User: The target is a RelE/ParE family toxin from Algoriphagus. Its site sets an awkward chemical problem: a helix lined with acids (D19, D23, D27, D30, D34) runs beside a greasy, aromatic patch (L13, W17, F25, Y26), while the neighbouring strand offers a lone base, K72. A binder has to satisfy charge and bury grease at once. These are the two chains.

Target sequence: MAIQTLQETVNFLRNSWNDGIVDKFYDLVDQKIDRVQDNPNIGFKVKNSQIRRILVHPNISLFYVSKSTQIKILLIWDNRQDPKDLNEKLKNQE

Starting binder: SRRLRREVEELARRVLEILEAKGFRVKSRFEIAEKASGPFARVLFVIVPPGAPFIGPEAPIVRYTVRDGKLPSAEEVVESLLEAKREGERLLQ

A model of the two together, with the target as the first chain:
Amino acid sequence: MAIQTLQETVNFLRNSWNDGIVDKFYDLVDQKIDRVQDNPNIGFKVKNSQIRRILVHPNISLFYVSKSTQIKILLIWDNRQDPKDLNEKLKNQE
Amino acid sequence: SRRLRREVEELARRVLEILEAKGFRVKSRFEIAEKASGPFARVLFVIVPPGAPFIGPEAPIVRYTVRDGKLPSAEEVVESLLEAKREGERLLQ
């Protein structure tokens, strides 16, 4: 399979679901987590919480919490999905 | 390191057992290497949703960076994944 990027993997997963593509996706996510671990404050804080948000690809956001030996990914969001649903959730937290 | 690999593999097996008994599908990935600072493991666990869109709070991920063989317990990993799931769900409410 010639899928090379996180965005291509997400696009393919929307149209099909199989273990090989899922594995490729998590390989790519693992590589992006390395950036976060090297610079844990690189993301924006989310509304008075320890949760941070970072773009890991132009179309993909990670919401995460980082501790010294652990990183938790709470949500991976494809920005090309319905932004109304995500924006409504974020606005309503105010 | 062979000892660290065995310990990571056993941790992964136990996490899988606990979460599958609760009805979750789990994947793990790990890398074990020798670094300048000593033995190193990087271990990732994810709950994989059954046939739902994988993007969202249904697929929380925890990753541990472990030096000197001090791994979390399986119970700690399970708690962290389930907490991450709840935290992600709250982000969408």
């Amino acid at each position: 399979m010639a899928i090379q990027t996180l965005q291509e993997t997400v696009n393919f997963l929307r149209n099909s679901w199989n273990d090989g593509i899922v594995d490729k996706f998590y390989d790519l996510v693992d590589q992006k987590i390395d950036r976060v671990q090297d610079n844990p404050n690189i993301g924006f804080k989310v509304k008075n919480s320890q949760i941070r948000r970072i773009l890991v690809h132009p179309n993909i956001s990670l919401f995460y919490v980082s501790k010294s030996t652990q990183i938790k990914i709470l949500l991976i969001w494809d920005n090309r999905q319905d932004p109304k649903d995500l924006n409504e959730k974020l606005k309503n937290q105010e | 390191s062979r000892r660290l690999r065995r310990e990571v593999e056993e941790l992964a097996r136990r996490v899988l057992e606990i979460l599958e008994a609760k009805g979750f599908r789990v994947k793990s990935r790990f890398e074990i290497a020798e670094k300048a600072s000593g033995p190193f493991a990087r271990v990732l666990f994810v709950i994989v949703p059954p046939g739902a869109p994988f993007i969202g709070p249904e697929a929380p991920i925890v990753r541990y960076t472990v030096r000197d063989g001090k791994l979390p317990s399986a119970e700690e990993v399970v708690e962290s994944l389930l907490e991450a799931k709840r935290e992600g769900e709250r982000l969408l409410q």

Expert: One caution first: the structures and the verdicts alike are a model's predictions of the interface, not laboratory measurements. In the starting binder, strand 1 holds R25, K27 and R29 against the acidic helix, the loop at F54 and I55 covers the greasy patch, and helix 2 points E83 and E87 at K72.

User: R29 on strand 1 pairs with target D27 and lies on Y26, V62 on strand 3 lies on K72, and E87 pairs with K72. How would you characterise the impact of R29H, V62Y and E87N together on the bound state?

Expert: It is predicted to be strongly destabilised, with no reliable placement of the binder, so the starting design remains the parent. Histidine is mostly neutral and asparagine is uncharged, so two salt bridges are probably weakened or lost. The mutant can't say which mutation matters most.

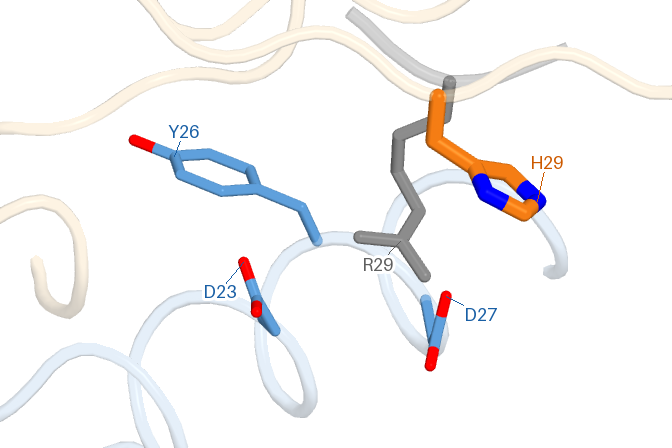
R29H beside target D23, Y26 and D27, laid onto the parent's pose, with the old side chain gray, the new one orange and the target blue. The close-ups each come from a single predicted structure, whose polar contacts are dashed; a bond that most other predictions lack is treated as absent in the text.

User: K27 on strand 1 pairs with target D23 and lies against V22; E58 sits in a loop without steady contact. Were the binder to carry K27R and E58G, how would it fare relative to the parent?

Expert: Likely better, and this mutant becomes the new parent. R27 is modelled pairing with both D19 and D23 and lying against V22 and Y26. Arginine's larger charged group plausibly suits this mix of acids and aromatics. R25 gives up its own pairing with D19, and position 58 still touches nothing steadily, so the contacts give G58 no visible role.

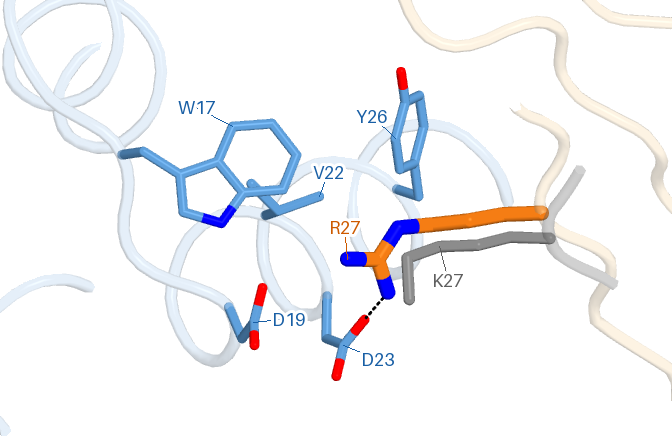
K27R with target W17, D19, V22, D23 and Y26.

User: Suppose L44M and Y64H were introduced. L44 on strand 2 packs against target D30, and Y64 on strand 3 hydrogen-bonds to Q70 and lies over it. What would happen to binding?

Expert: It would probably weaken, so the parent stays. M44 keeps D30 and adds Y26, but H64 only grazes T69 and Q70. The smaller ring may cover Q70 less well, though the two mutations were tested together.

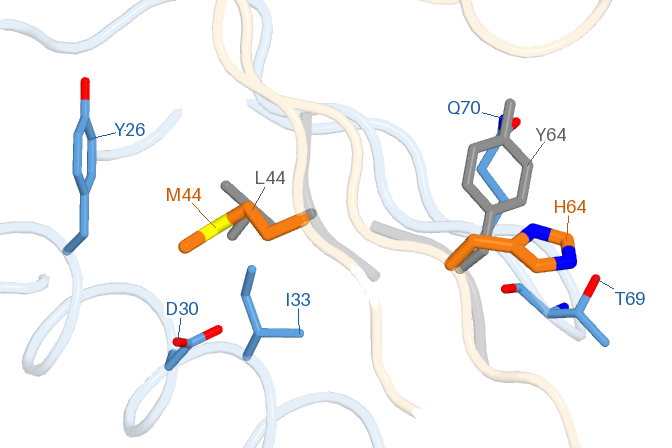
L44M and Y64H with target Y26, D30, I33, T69 and Q70.

User: R42 on strand 2 pairs with target D34, next to L44 on D30. Is the combination of R42Y and L44V bad news for binding?

Expert: Yes, very bad news by prediction: the model finds no dependable bound arrangement, and the parent is kept. Tyrosine carries no positive charge to offer D34, a likely part of the loss. The share due to V44, a smaller side chain, can't be separated.

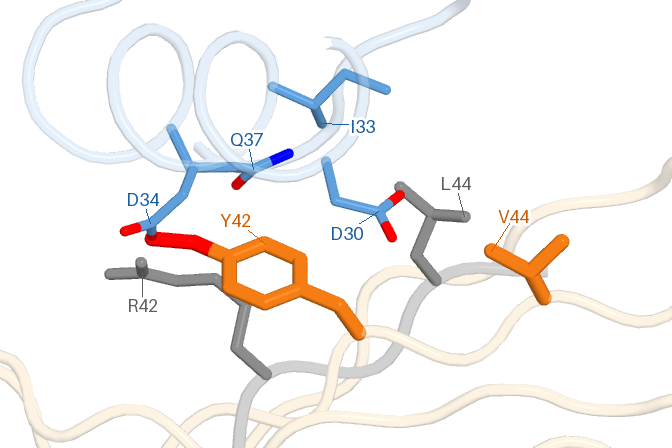
R42Y and L44V with target D30, I33, D34 and Q37.

User: R25 now lies on target W17, and E83 on helix 2 pairs with K72. Does combining R25E with E83D improve binding?

Expert: No, it is predicted to make binding worse, and the parent is unchanged. E25 has no steady contact, and D83 just reaches K72. A negative charge at 25 probably sits poorly beside an acidic helix, while aspartate is shorter than glutamate. R27 also loses its packing on V22 and Y26, so the damage may spread along the strand.

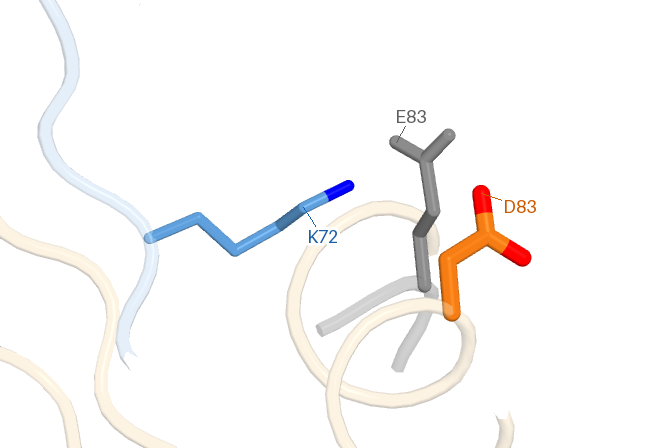
E83D with target K72.

User: I55 in the loop packs on target V10, F25, I76 and W77. R63 on strand 3 pairs with D30 and D34, hydrogen-bonds to Q37 and lies on I33. Would I55P with R63M improve or spoil binding?

Expert: It tends to spoil it, severely, in the prediction; no trustworthy pose emerges and the parent stands. Methionine can pack but can't replace arginine's charge between two acids. Proline at 55 may contribute too, and this mutant doesn't divide the blame.

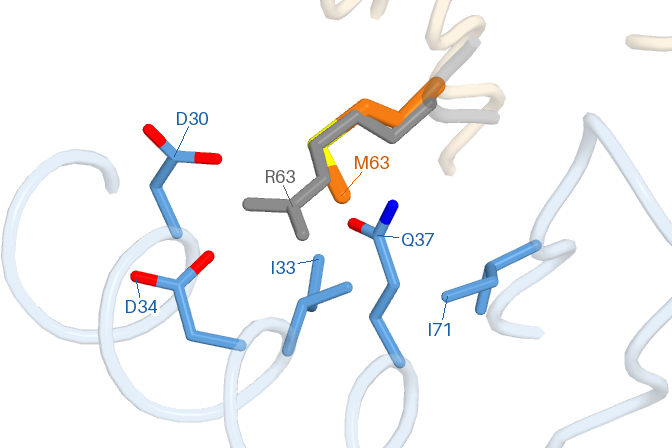
R63M with target D30, I33, D34, Q37 and I71, laid onto the parent's pose.

User: R42 pairs with target D34, G56 makes a backbone hydrogen bond with I76, and P60 lightly touches I73. How would you characterise the impact of R42H, G56Y and P60I on the bound state?

Expert: The bound state is predicted to be destabilised, and the parent carries on. The binder shifts: H42 makes only slight contact with D34 and Q37, and Y56 loses the backbone bond to I76, brushing L75 instead. A bulky side chain in place of glycine may disturb that close approach, but three mutations share the result.

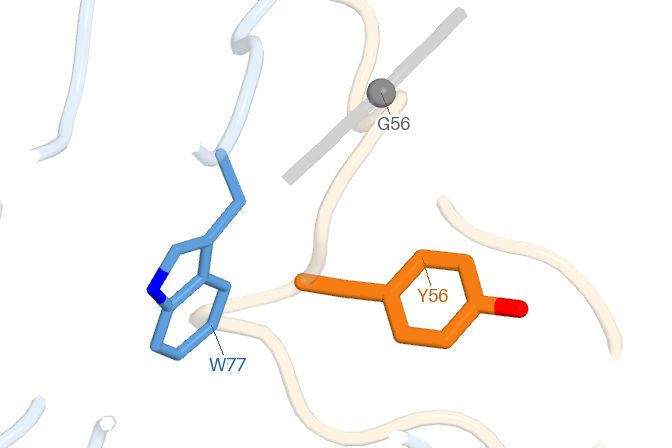
G56Y near target W77, with the parent binder laid onto the mutant's pose.

User: E83 and E87, both on helix 2, pair with target K72, and E87 also packs on L74. Were the binder to carry E83L and E87S, how would it fare?

Expert: Likely far worse than the parent, which is retained; the model can't settle on a pose. Both mutations remove a negative charge facing K72, so the lysine probably loses its partners. The two sites aren't separated here.

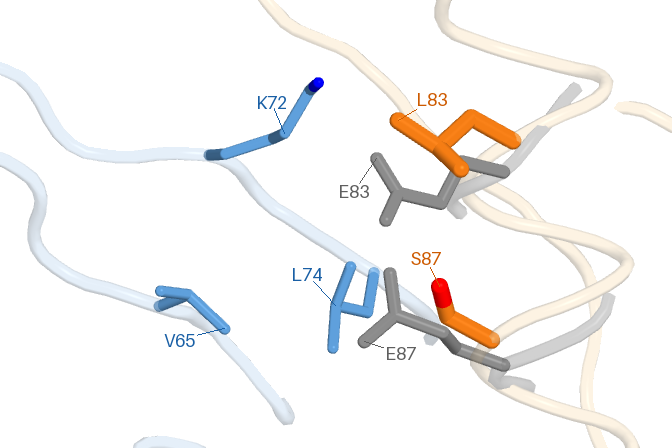
E83L and E87S with target V65, K72 and L74.

User: Suppose V48F, I55Q and T65S were introduced. V48 packs on target W17, I55 on V10, F25, I76 and W77, and T65 hydrogen-bonds to Q37. What would happen to binding?

Expert: It would probably weaken greatly, with no convincing pose, and the parent holds. Polar glutamine is a doubtful replacement for isoleucine in a greasy pocket. Larger F48 or smaller S65 could also contribute.

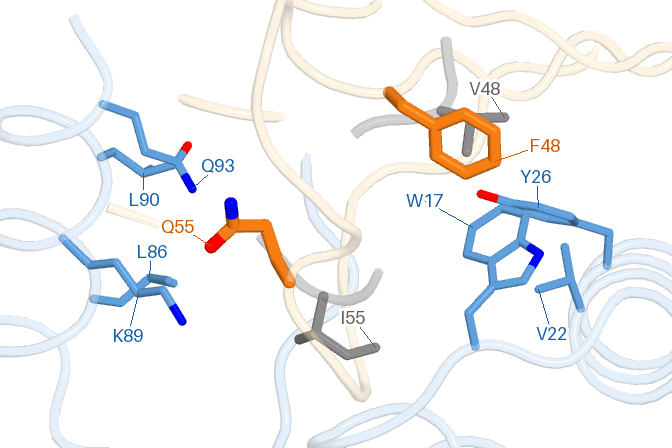
V48F and I55Q with target W17, V22, Y26, L86, K89, L90 and Q93, laid onto the parent's pose.

User: P57 packs on target L75 and L90, beside I55, while V62 packs on K72. Is I55P, P57L and V62Y together bad news?

Expert: Yes, very bad news by prediction, so the parent remains. The binder moves: P55 contacts W17 instead of its former partners, L57 swaps to I60, and Y62 has no steady contact. R27 also loses D23. Proline's rigid shape may not suit position 55, but the combination hides each mutation's share.

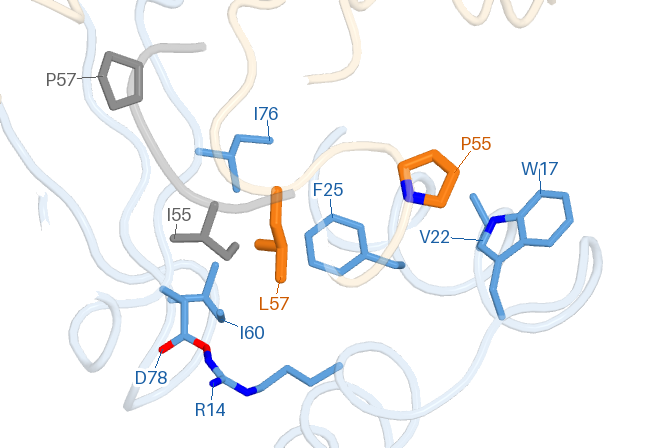
I55P and P57L with target R14, W17, V22, F25, I60, I76 and D78, with the parent binder laid onto the mutant's pose.

User: E31 on strand 1 and R90 on helix 2 make no steady contact, and P60 barely touches target I73. Does E31R with P60A and R90E improve binding?

Expert: Yes, by prediction, and this mutant becomes the parent. R31 now pairs with target D30 and D34, so replacing a negative charge with a positive one near these acids probably helps. A60 touches I73 as lightly as before and E90 still contacts nothing steadily, though neither effect was isolated.

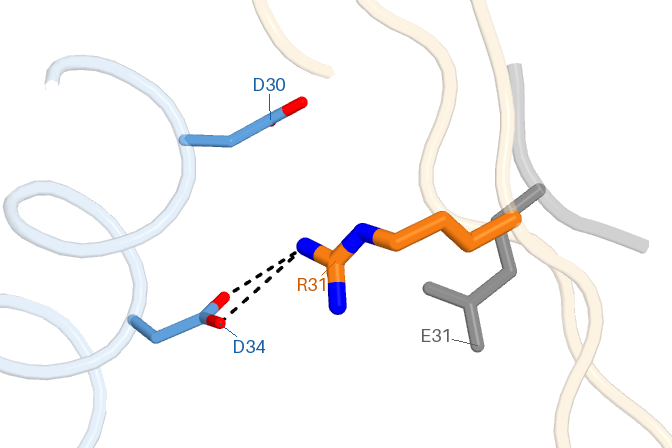
E31R with target D30 and D34.

User: F54 in the loop packs on target L13, S16, W17, V22 and F25; V46 on strand 2 packs on W17 and Y26; R42 pairs with D34. Would R42Q, V46I and F54G improve or spoil binding?

Expert: The prediction is that they spoil it, and the parent stays. G54 keeps only a backbone hydrogen bond with R14, Q42 trades the salt bridge for a hydrogen bond to Q37, and I46 loses W17. Removing the aromatic ring probably uncovers the greasy patch, although three changes contribute.

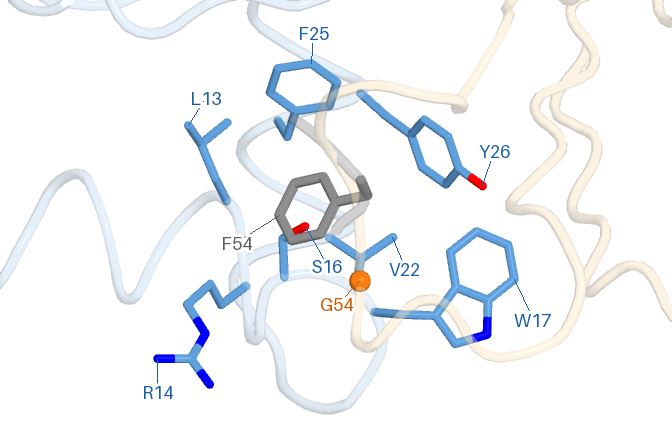
F54G with target L13, R14, S16, W17, V22, F25 and Y26.

User: I61 on strand 3 packs on target Y26, I73 and I76. How would you characterise the impact of I61A, with R42L, on the bound state?

Expert: The bound state is predicted to be destabilised, leaving the parent in place. A61 keeps its backbone bond with I73 but loses Y26 and I76, and L42 merely grazes D34 and Q37. Less grease at 61 and no charge at 42 are both plausible causes.

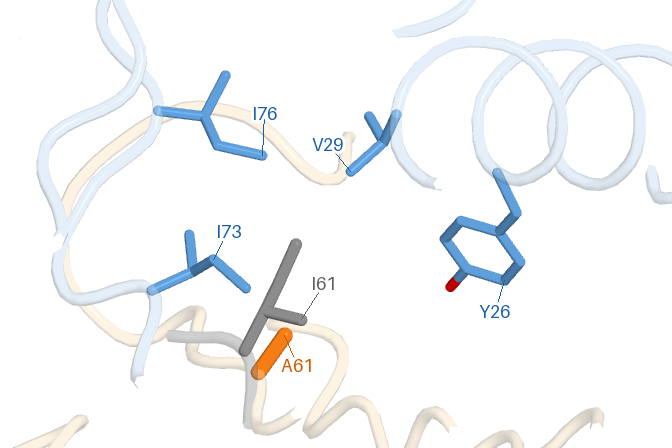
I61A with target Y26, V29, I73 and I76.

User: R29 now pairs with target D23, D27 and D30, R31 with D30 and D34, and E83 with K72. Were the binder to carry R29L, R31I and E83R, how would it fare?

Expert: Likely far worse than the parent, which is kept; no pose can be trusted. Two positive charges facing acids disappear, and R83 would set like charge against K72. That fits the loss, without ranking the three.

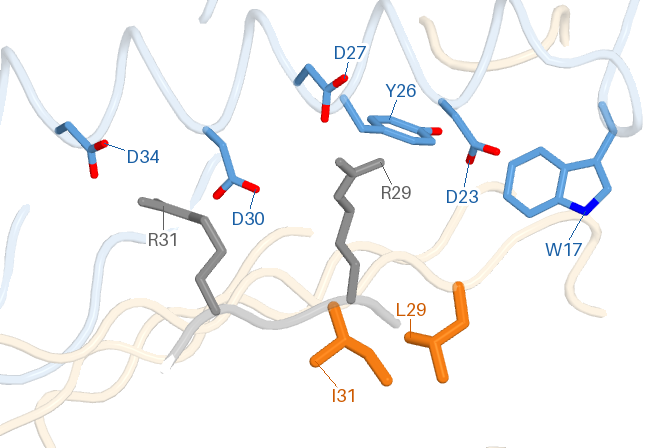
R29L and R31I with target W17, D23, Y26, D27, D30 and D34, laid onto the parent's pose.

User: Suppose R31Y, Y64L and A84T were introduced, where A84 on helix 2 packs on target K72. What would happen to binding?

Expert: It would probably weaken greatly, so the parent persists. Y31 keeps a hydrogen bond to D34 but not the salt bridges, L64 packs on Q70 without the hydrogen bond, and T84 even adds L74. Lost charge and polarity may matter, but the contacts don't fully explain so large a drop.

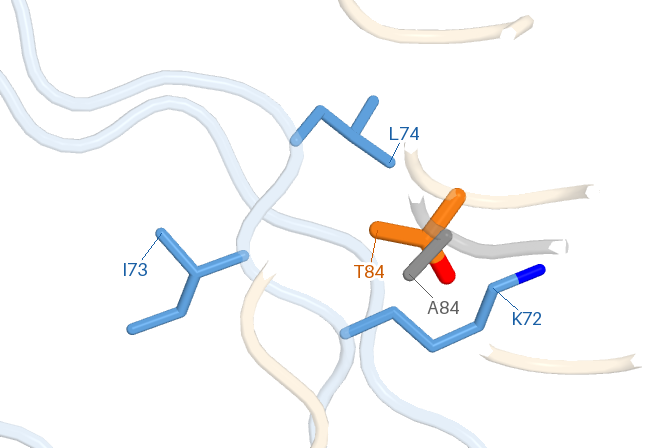
A84T with target K72, I73 and L74.

User: Is V46K with F54V bad news for binding?

Expert: Yes, very bad news by prediction, and the parent is retained. V54 still reaches target L13 and W17 but loses S16, V22 and F25; K46 holds Y26 but not W17. Valine is probably too small to fill the space of phenylalanine, though K46 may share the blame.

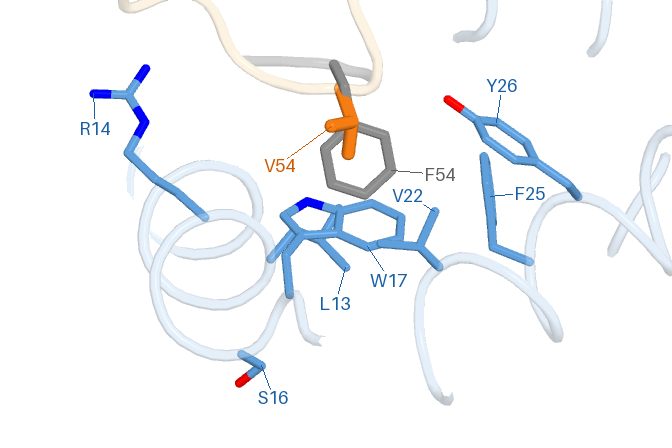
F54V with target L13, R14, S16, W17, V22, F25 and Y26.

User: Which design is best overall, then?

Expert: The parent carrying K27R, E58G, E31R, P60A and R90E. It is predicted to bind far better than the starting binder.

Final binder: SRRLRREVEELARRVLEILEAKGFRVRSRFRIAEKASGPFARVLFVIVPPGAPFIGPGAAIVRYTVRDGKLPSAEEVVESLLEAKREGEELLQ

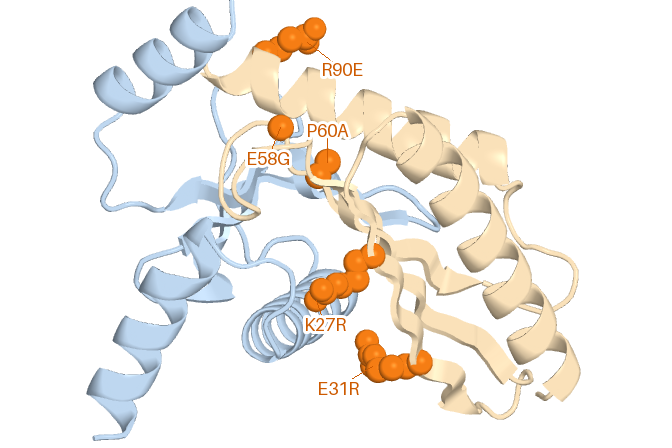
The whole final complex, target pale blue and binder pale orange, with side chains that differ from the start as orange spheres.

User: What does this target want from a binder?

Expert: The predictions favor positive charge along the acidic helix: arginine at 27, 29 and 31 on strand 1, at 42 on strand 2 and at 63 on strand 3. At 42, tyrosine, histidine, glutamine and leucine all appear only in weaker mutants, always with other mutations. Opposite K72, they favor glutamate at 83 and 87; shortened, neutral or reversed charges there accompany losses.

For the greasy patch, they favor phenylalanine at 54, since both glycine and valine come with losses, and isoleucine at 55 and 61. V46 and V48 support that packing, and Y64 suits Q70. It seems wise to avoid acid at 25, proline or glutamine at 55, and bulk at G56. Most of these warnings come from combined mutations, so they are leads rather than isolated effects. Positions 58 and 90 make no steady contact, and 60 very little, so the contacts alone give little guidance there.